# A nanobody against a bacterial carrier domain

A glutamate on one of the target's helices is the landmark of this site: in the starting model, a tyrosine, a tryptophan and a threonine of the nanobody gather around it. The target is a carrier domain-containing protein from Pseudomonadota.

Target sequence: MSARELWLKQALSELLEVDAAQISVTQTFAEQGVDSLIGLRLTRKLEDALGVEVDLEWLFDHPSIHALAQFLDSRFGALDATPSRMDHQRRIDA

Starting nanobody: EVQLVESGGGVVQPGGSLRLSCVASRIILGLNIVAWYRQTPGNQRDWLATISRSGGTMYADSVKGRFTVSRDNAKNTVYLQMNSLRPEDTALYYCRDLKNGYWGQGTLVTVSS

The two are predicted to dock like this:
């Protein structure tokens, strides 16, 4: 499981109020109960973490944790498992 | 321990309708995020629809417009209304409580002339 997948899994566990063990990285967001409200909240968490605007469409185009993580890694680079992973990904534009 | 019970399956002609029910066997647990699946022999379970705690609904493309998921919190029950049924809808239908991971035992739907 990539660091990006783990981050997304933990974020969804929090938003859905479901144990992380119940969150699948391969089943779709829709299957797991991510409605438009939860989807919007996930995009806001991603915006905060990435420091860029996140389009809700990304969740539809990449509709699982695995697919979305691959997309985010391809666009923003893979998260490093080392302690310095926060240098650029957490910047918030005003 | 059985936590969910599906009912309402049966035999119906093509174009017909059925309404399935999913009830928690222990009312204390309550139903949370509930999803419906179906399975034919030799295949994986296919997701059909999910209903959130707040009543938001999501559907697989294969059933969108024909199936409707709903809930009645007073009865601790989730429903799957199946309209315009086709022979390919013949399957064993399951509900699942996604918060707790519980499955029902399934109810059989047969669509045949």
């Amino acid at each position: 499981m990539s660091a990006r997948e783990l981050w997304l899994k933990q974020a969804l566990s929090e938003l859905l109020e479901v144990d992380a063990a119940q969150i699948s990285v391969t089943q779709t967001f829709a299957e797991q109960g991510v409605d438009s409200l939860i989807g919007l909240r996930l995009t806001r968490k991603l915006e905060d973490a990435l420091g860029v605007e996140v389009d809700l469409e990304w969740l539809f185009d990449h509709p699982s944790i695995h697919a979305l993580a691959q997309f985010l890694d391809s666009r923003f680079g893979a998260l490093d498992a080392t302690p310095s992973r926060m240098d650029h990904q957490r910047r918030i534009d005003a | 321990e059985v936590q969910l019970v599906e009912s309402g399956g049966g035999v119906v002609q093509p174009g017909g309708s059925l309404r399935l029910s999913c009830v928690a066997s222990r009312i204390i647990l309550g139903l949370n995020i509930v999803a419906w699946y179906r399975q034919t022999p030799g295949n994986q379970r296919d997701w059909l629809a999910t209903i959130s705690r707040s009543g938001g609904t999501m559907y697989a493309d294969s059933v969108k417009g024909r199936f409707t998921v709903s809930r009645d919190n007073a009865k601790n029950t989730v429903y799957l209304q199946m309209n315009s049924l086709r022979p390919e809808d013949t399957a064993l239908y399951y509900c699942r409580d996604l918060k707790n991971g519980y499955w029902g035992q399934g109810t059989l739907v047969t669509v045949s002339s």

Every structure and every shift in binding here is computed, with no experiment to confirm it. Numbering runs sequentially along each chain and follows no antibody scheme. Residues belong to the binder unless marked as the target's, like that glutamate, target E31. Each design is compared with its parent, the best design so far.

## CDR2 and the target loop around D35

The first design is G56→A, at a CDR2 glycine that only grazes target D35. Predicted affinity decreases. The variant cannot be placed reliably on the target, so the contacts offer no explanation.

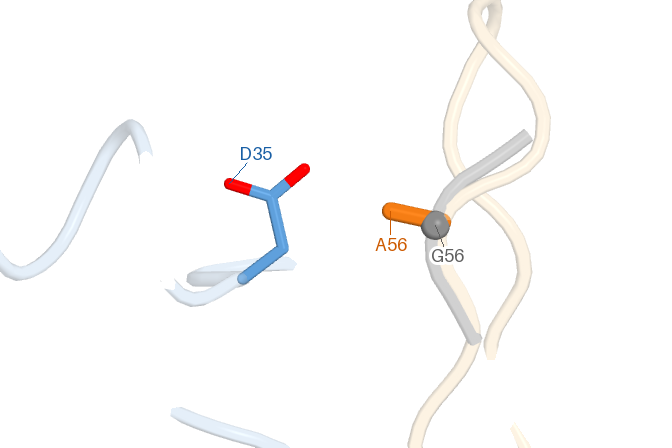
G56→A overlaid on the parent's pose near target D35, with the old side chain gray, the new one orange and the target blue. In every panel, a dashed line is a polar contact in that particular model; the text counts only contacts that most of the models share.

S52→L replaces another small CDR2 residue lying at the edge of target D35. The substitution is expected to hurt, and no dependable binding mode emerges. Leucine may be too bulky and greasy beside a carboxylate.

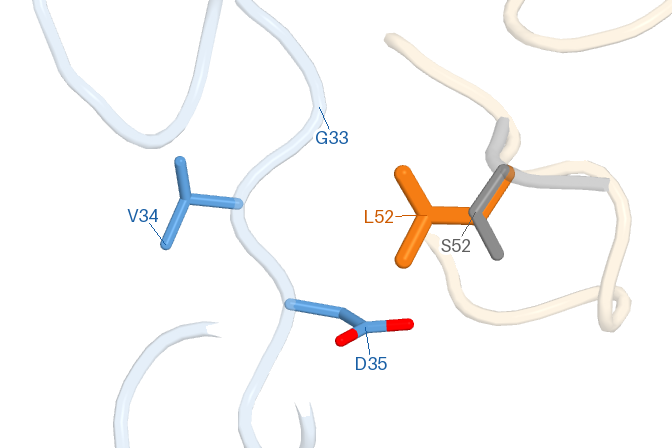
S52→L overlaid on the parent's pose, with target G33, V34 and D35.

R53→V/G56→Y/L98→D spans two loops. In CDR2, R53 forms a salt bridge with target E17 and G56 brushes target D35, while L98 in CDR3 rests against target Q32. The design scores below the parent, with its placement uncertain. Removing a positive charge and adding a negative one plausibly suits this acidic site poorly, though no single substitution can be blamed.

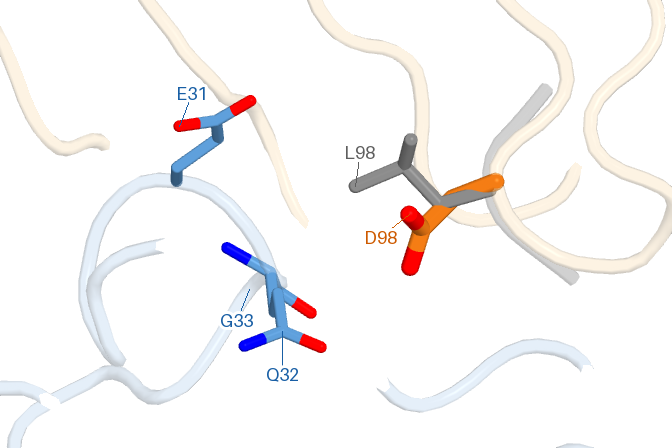
L98→D overlaid on the parent's pose, with target E31, Q32 and G33.

M58→H alters a CDR2 methionine that lies across target A30, G33 and D35. Predicted affinity is lower. The complex is poorly defined, but a rigid, polar ring may follow this surface less well than a flexible methionine.

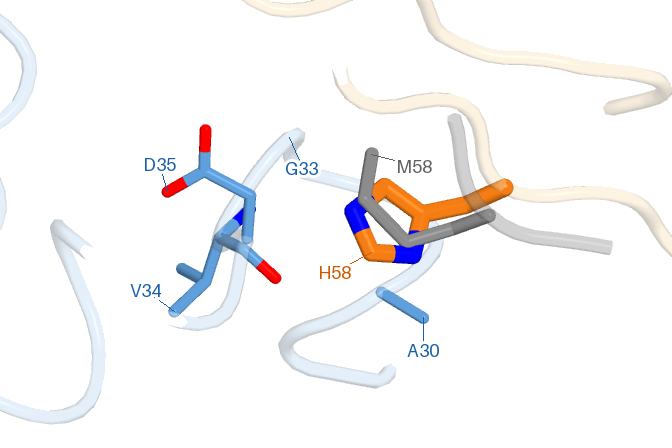
M58→H beside target A30, G33, V34 and D35.

## CDR1, CDR2 and the target stretch from L16 to V18

I33→P changes the CDR1 residue that leans on target L16. Predicted affinity increases sharply, and this design becomes the parent. P33 sits against target V18, and CDR2 gains contacts too: S52 settles against target G33 and D35, and S54 hydrogen-bonds to target D35. Proline is compact and restricts the backbone, which probably lets both loops seat more closely.

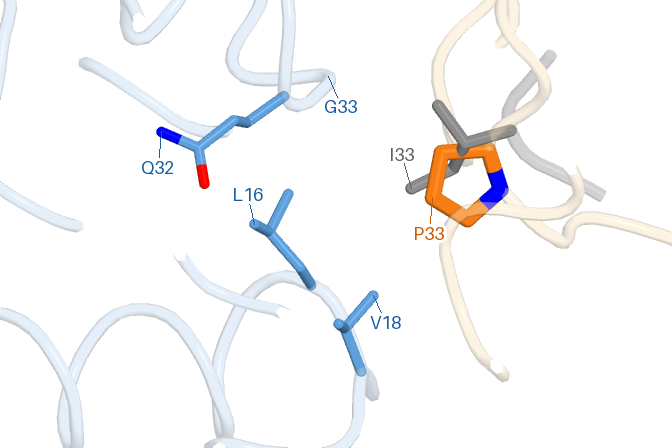
I33→P among target L16, V18, Q32 and G33.

G30→S involves a CDR1 glycine with no lasting target contact. It comes out far behind in the prediction, without a trustworthy pose. Contacts do not explain this, although the loop in this parent may need glycine's backbone freedom.

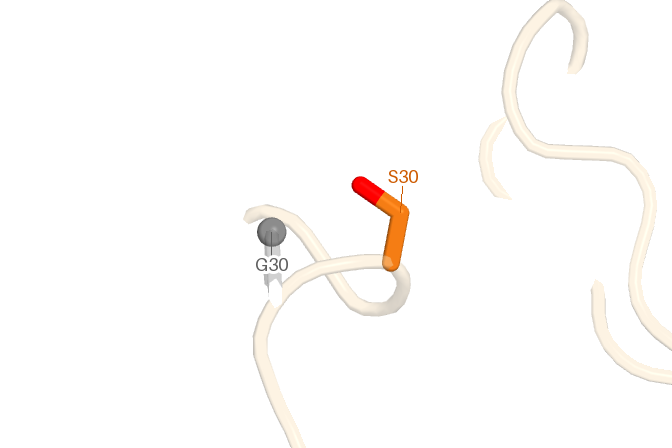
G30→S, with no target residue near enough to draw.

P33→L/T50→G/R53→N replaces three contact residues. P33 touches target V18, T50 in CDR2 lies against target E31 and hydrogen-bonds to its backbone, and R53 rests on target L16 and E17, pairing with the latter's charge. Predicted affinity is much lower, and the binder finds no clear position. Losing the proline, the hydrogen bond or the salt bridge could each contribute.

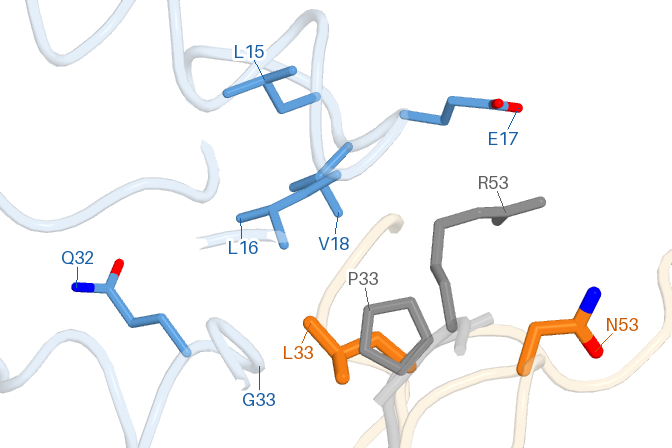
P33→L and R53→N overlaid on the parent's pose, with target L15 to V18, Q32 and G33.

R53→K changes only the arginine that meets target L16 and E17. The design scores about level with the parent, which is kept. Lysine preserves both the packing and the salt bridge, suggesting that either long, positive side chain serves.

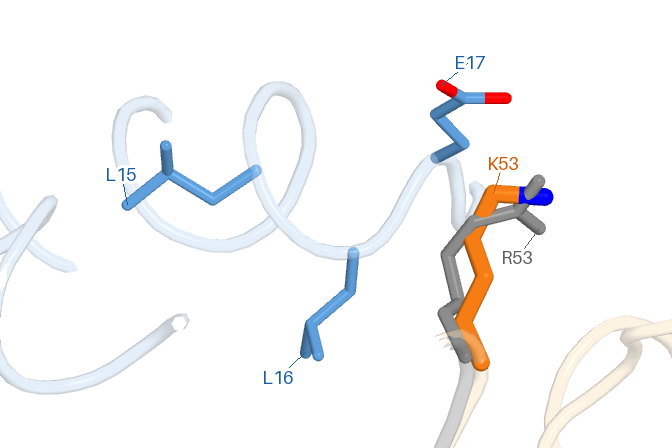
R53→K beside target L15, L16 and E17.

P33→T exchanges the proline on target V18 for a small, branched residue. This is expected to hurt badly, and no reliable complex results. Since threonine is similar in size, proline's ring and backbone constraint likely matter more than smallness alone.

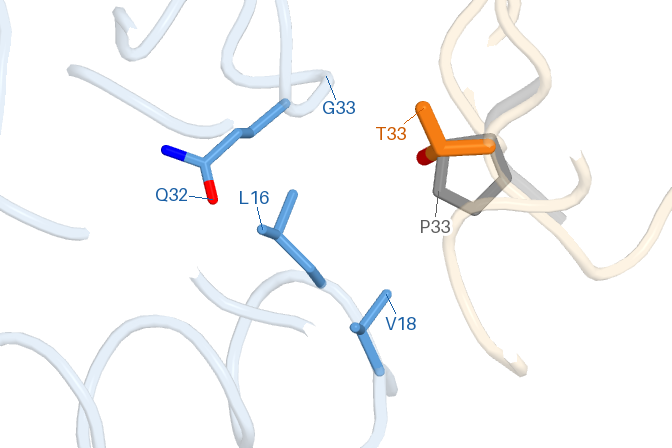
P33→T overlaid on the parent's pose, with target L16, V18, Q32 and G33.

## The rim of the interface and target D35

N32→V/G56→A/N100→R involves all three CDRs. N32 has no steady partner on the target, the backbone of G56 now hydrogen-bonds to target D35, and N100 skims target D19 and Q22. The design comes out ahead in the prediction and becomes the parent.

A56 packs against target D35, while M58 loses its contact there. V32 remains unengaged, and R100 still only skims target D19 and Q22, though its charge may complement the acidic surface. The credit cannot be divided. G56→A alone scores below the starting design, so either its surroundings now suit it or the other substitutions outweigh its cost.

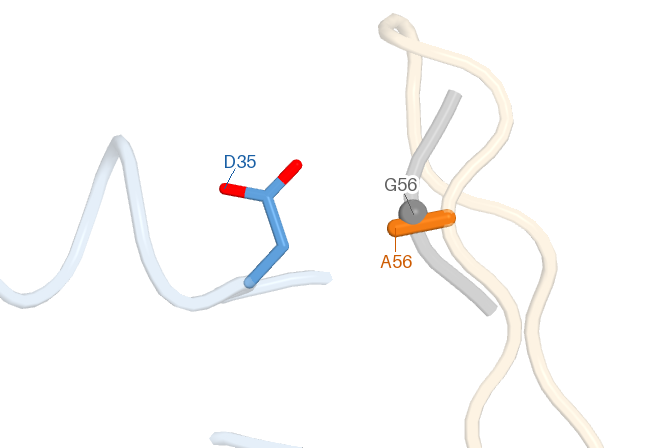
G56→A next to target D35.

S52→D replaces a serine that now both packs against target D35 and hydrogen-bonds to it. Predicted affinity decreases steeply, leaving the pose unresolved. Repulsion between carboxylates is the likely cause. Taken with the leucine result, this suggests a place for a small, neutral hydrogen-bond donor.

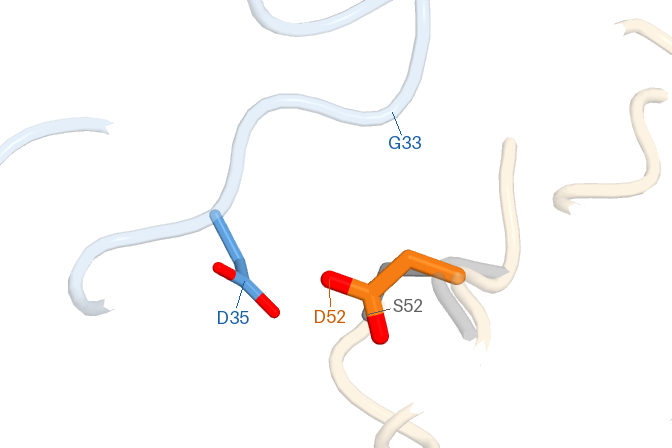
S52→D overlaid on the parent's pose, with target G33 and D35.

G30→S is tried on the current parent, where the glycine again makes no stable target contact. Predicted affinity is essentially unchanged, and glycine stays. Serine makes no steady contact either. Its earlier penalty therefore seems to depend on the rest of the sequence, perhaps nearby position 32.

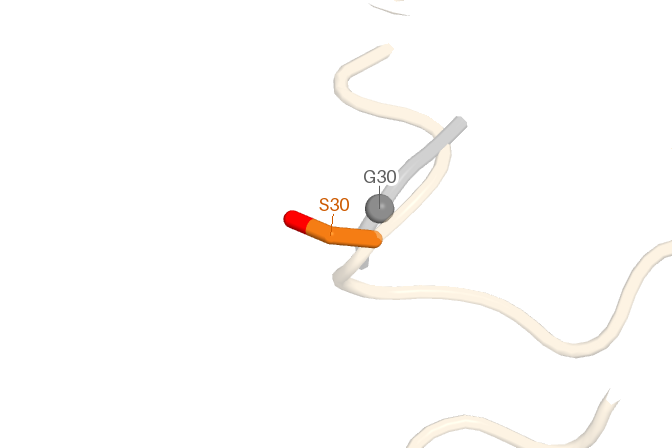
G30→S, with no target residue within drawing range.

V32→S changes another CDR1 residue without a regular target partner. The design scores above the parent and takes its place. S32 also lacks such a partner, so contacts do not account for the gain. A small polar residue may better suit the loop's shape or its exposure to water.

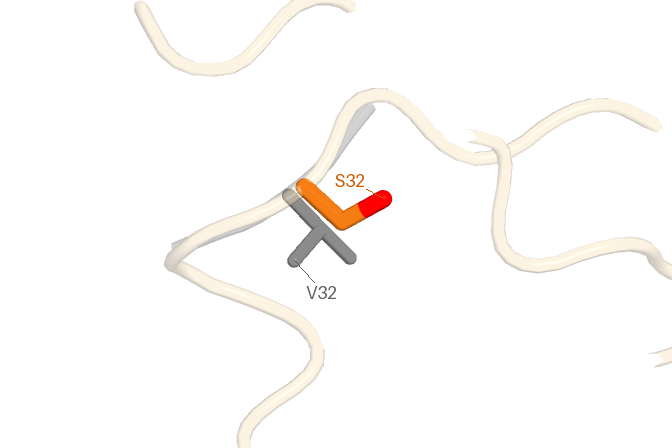
V32→S, with no target residue close enough to show.

## CDR3, its neighbors and the target loop from E17 to D19

P33→M/K99→R/G101→N combines CDR1 and CDR3 substitutions. P33 now nestles against target V18 and G33, and G101 lightly touches target Q22. K99 lies along target V18, hydrogen-bonds to the backbone of target E17, and pairs backbone to backbone with target D19. The design scores far below the parent and has no convincing pose. Given the threonine result, losing proline may be enough to explain this, so the other two substitutions cannot be judged.

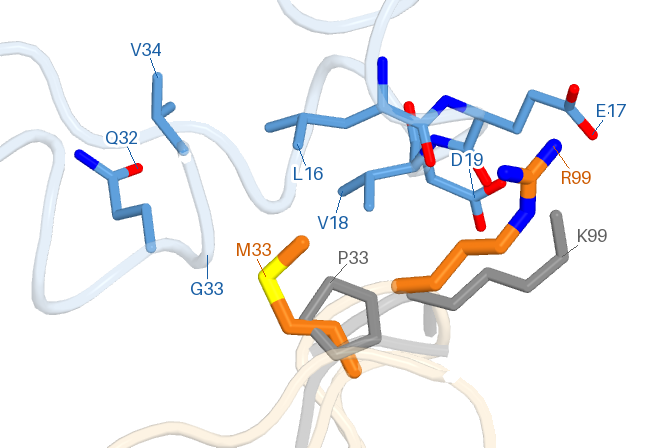
K99→R and P33→M overlaid on the parent's pose, with target L16 to D19 and Q32 to V34.

R53→K returns to the CDR2 arginine paired with target E17. The prediction again shows little difference, and arginine is retained. Lysine forms the same salt bridge, supporting the idea that charge and reach are what count here.

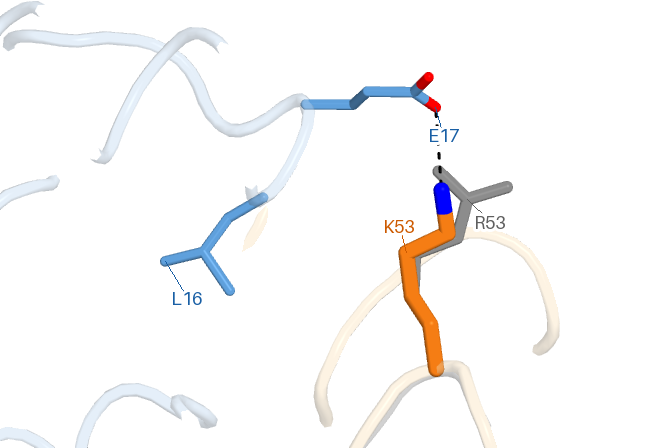
R53→K beside target L16 and E17.

K99→S shortens the lysine that engages target E17, V18 and D19. Predicted affinity is lower. Serine keeps the backbone pairing with target D19 but loses the hydrogen bond to target E17 and the packing against target V18. R100 gains a salt bridge with target D19, which apparently cannot make up for the long side chain.

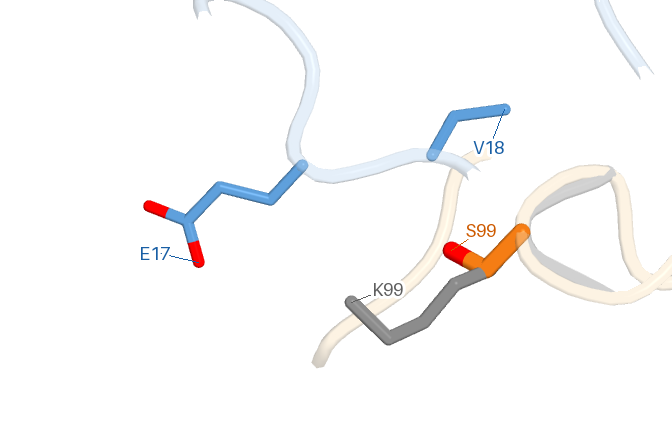
K99→S beside target E17 and V18.

R100→G removes a side chain in only glancing contact with target D19 and Q22. It comes out far behind in the prediction. G100 still grazes target Q22, but K99 loses its backbone bond to target D19, and P33 no longer packs against target V18. Glycine may loosen CDR3 and shift the binder, and the lost charge may add to the cost. A residue with little contact of its own can thus appear to support the contacts of others.

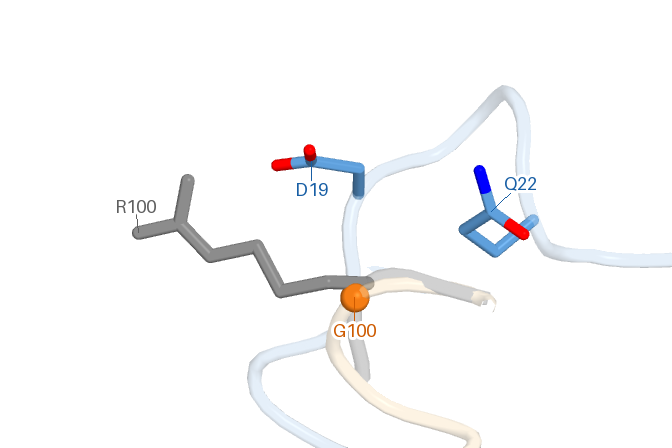
R100→G near target D19 and Q22.

## The whole interface

The best design carries N32→S/I33→P/G56→A/N100→R. Its predicted affinity is far higher than that of the starting nanobody, and its interface is modelled with moderate confidence.

Final nanobody: EVQLVESGGGVVQPGGSLRLSCVASRIILGLSPVAWYRQTPGNQRDWLATISRSGATMYADSVKGRFTVSRDNAKNTVYLQMNSLRPEDTALYYCRDLKRGYWGQGTLVTVSS

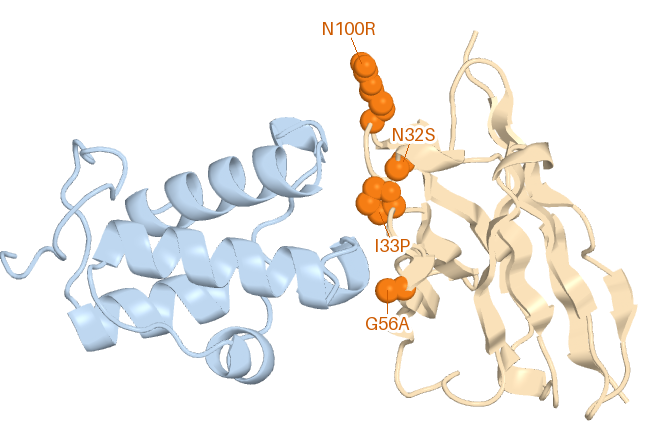
The final complex, with the target pale blue, the binder pale orange and the side chains that differ from the start as orange spheres.

The predictions favor proline at position 33, against target V18 and G33, as the clearest single gain. Around target D35 they favor a small hydrogen-bonding side chain at 52, accompanied in the model by S54 and A56, with methionine at 58 over target A30 and G33. Toward target E17 to D19 they favor long, positive side chains: arginine or lysine at 53, lysine at 99, and arginine over glycine at 100. Away from direct contact, serine is preferred to valine at 32.

Y37, W47 and T50 surround target E31, L98 rests on target Q32, and R96 hydrogen-bonds to target Q22. None is varied alone, so the case for keeping them rests mainly on the modelled contacts. The predictions argue against replacing P33, putting an acidic or bulky residue at 52, shortening K99 or placing glycine at 100.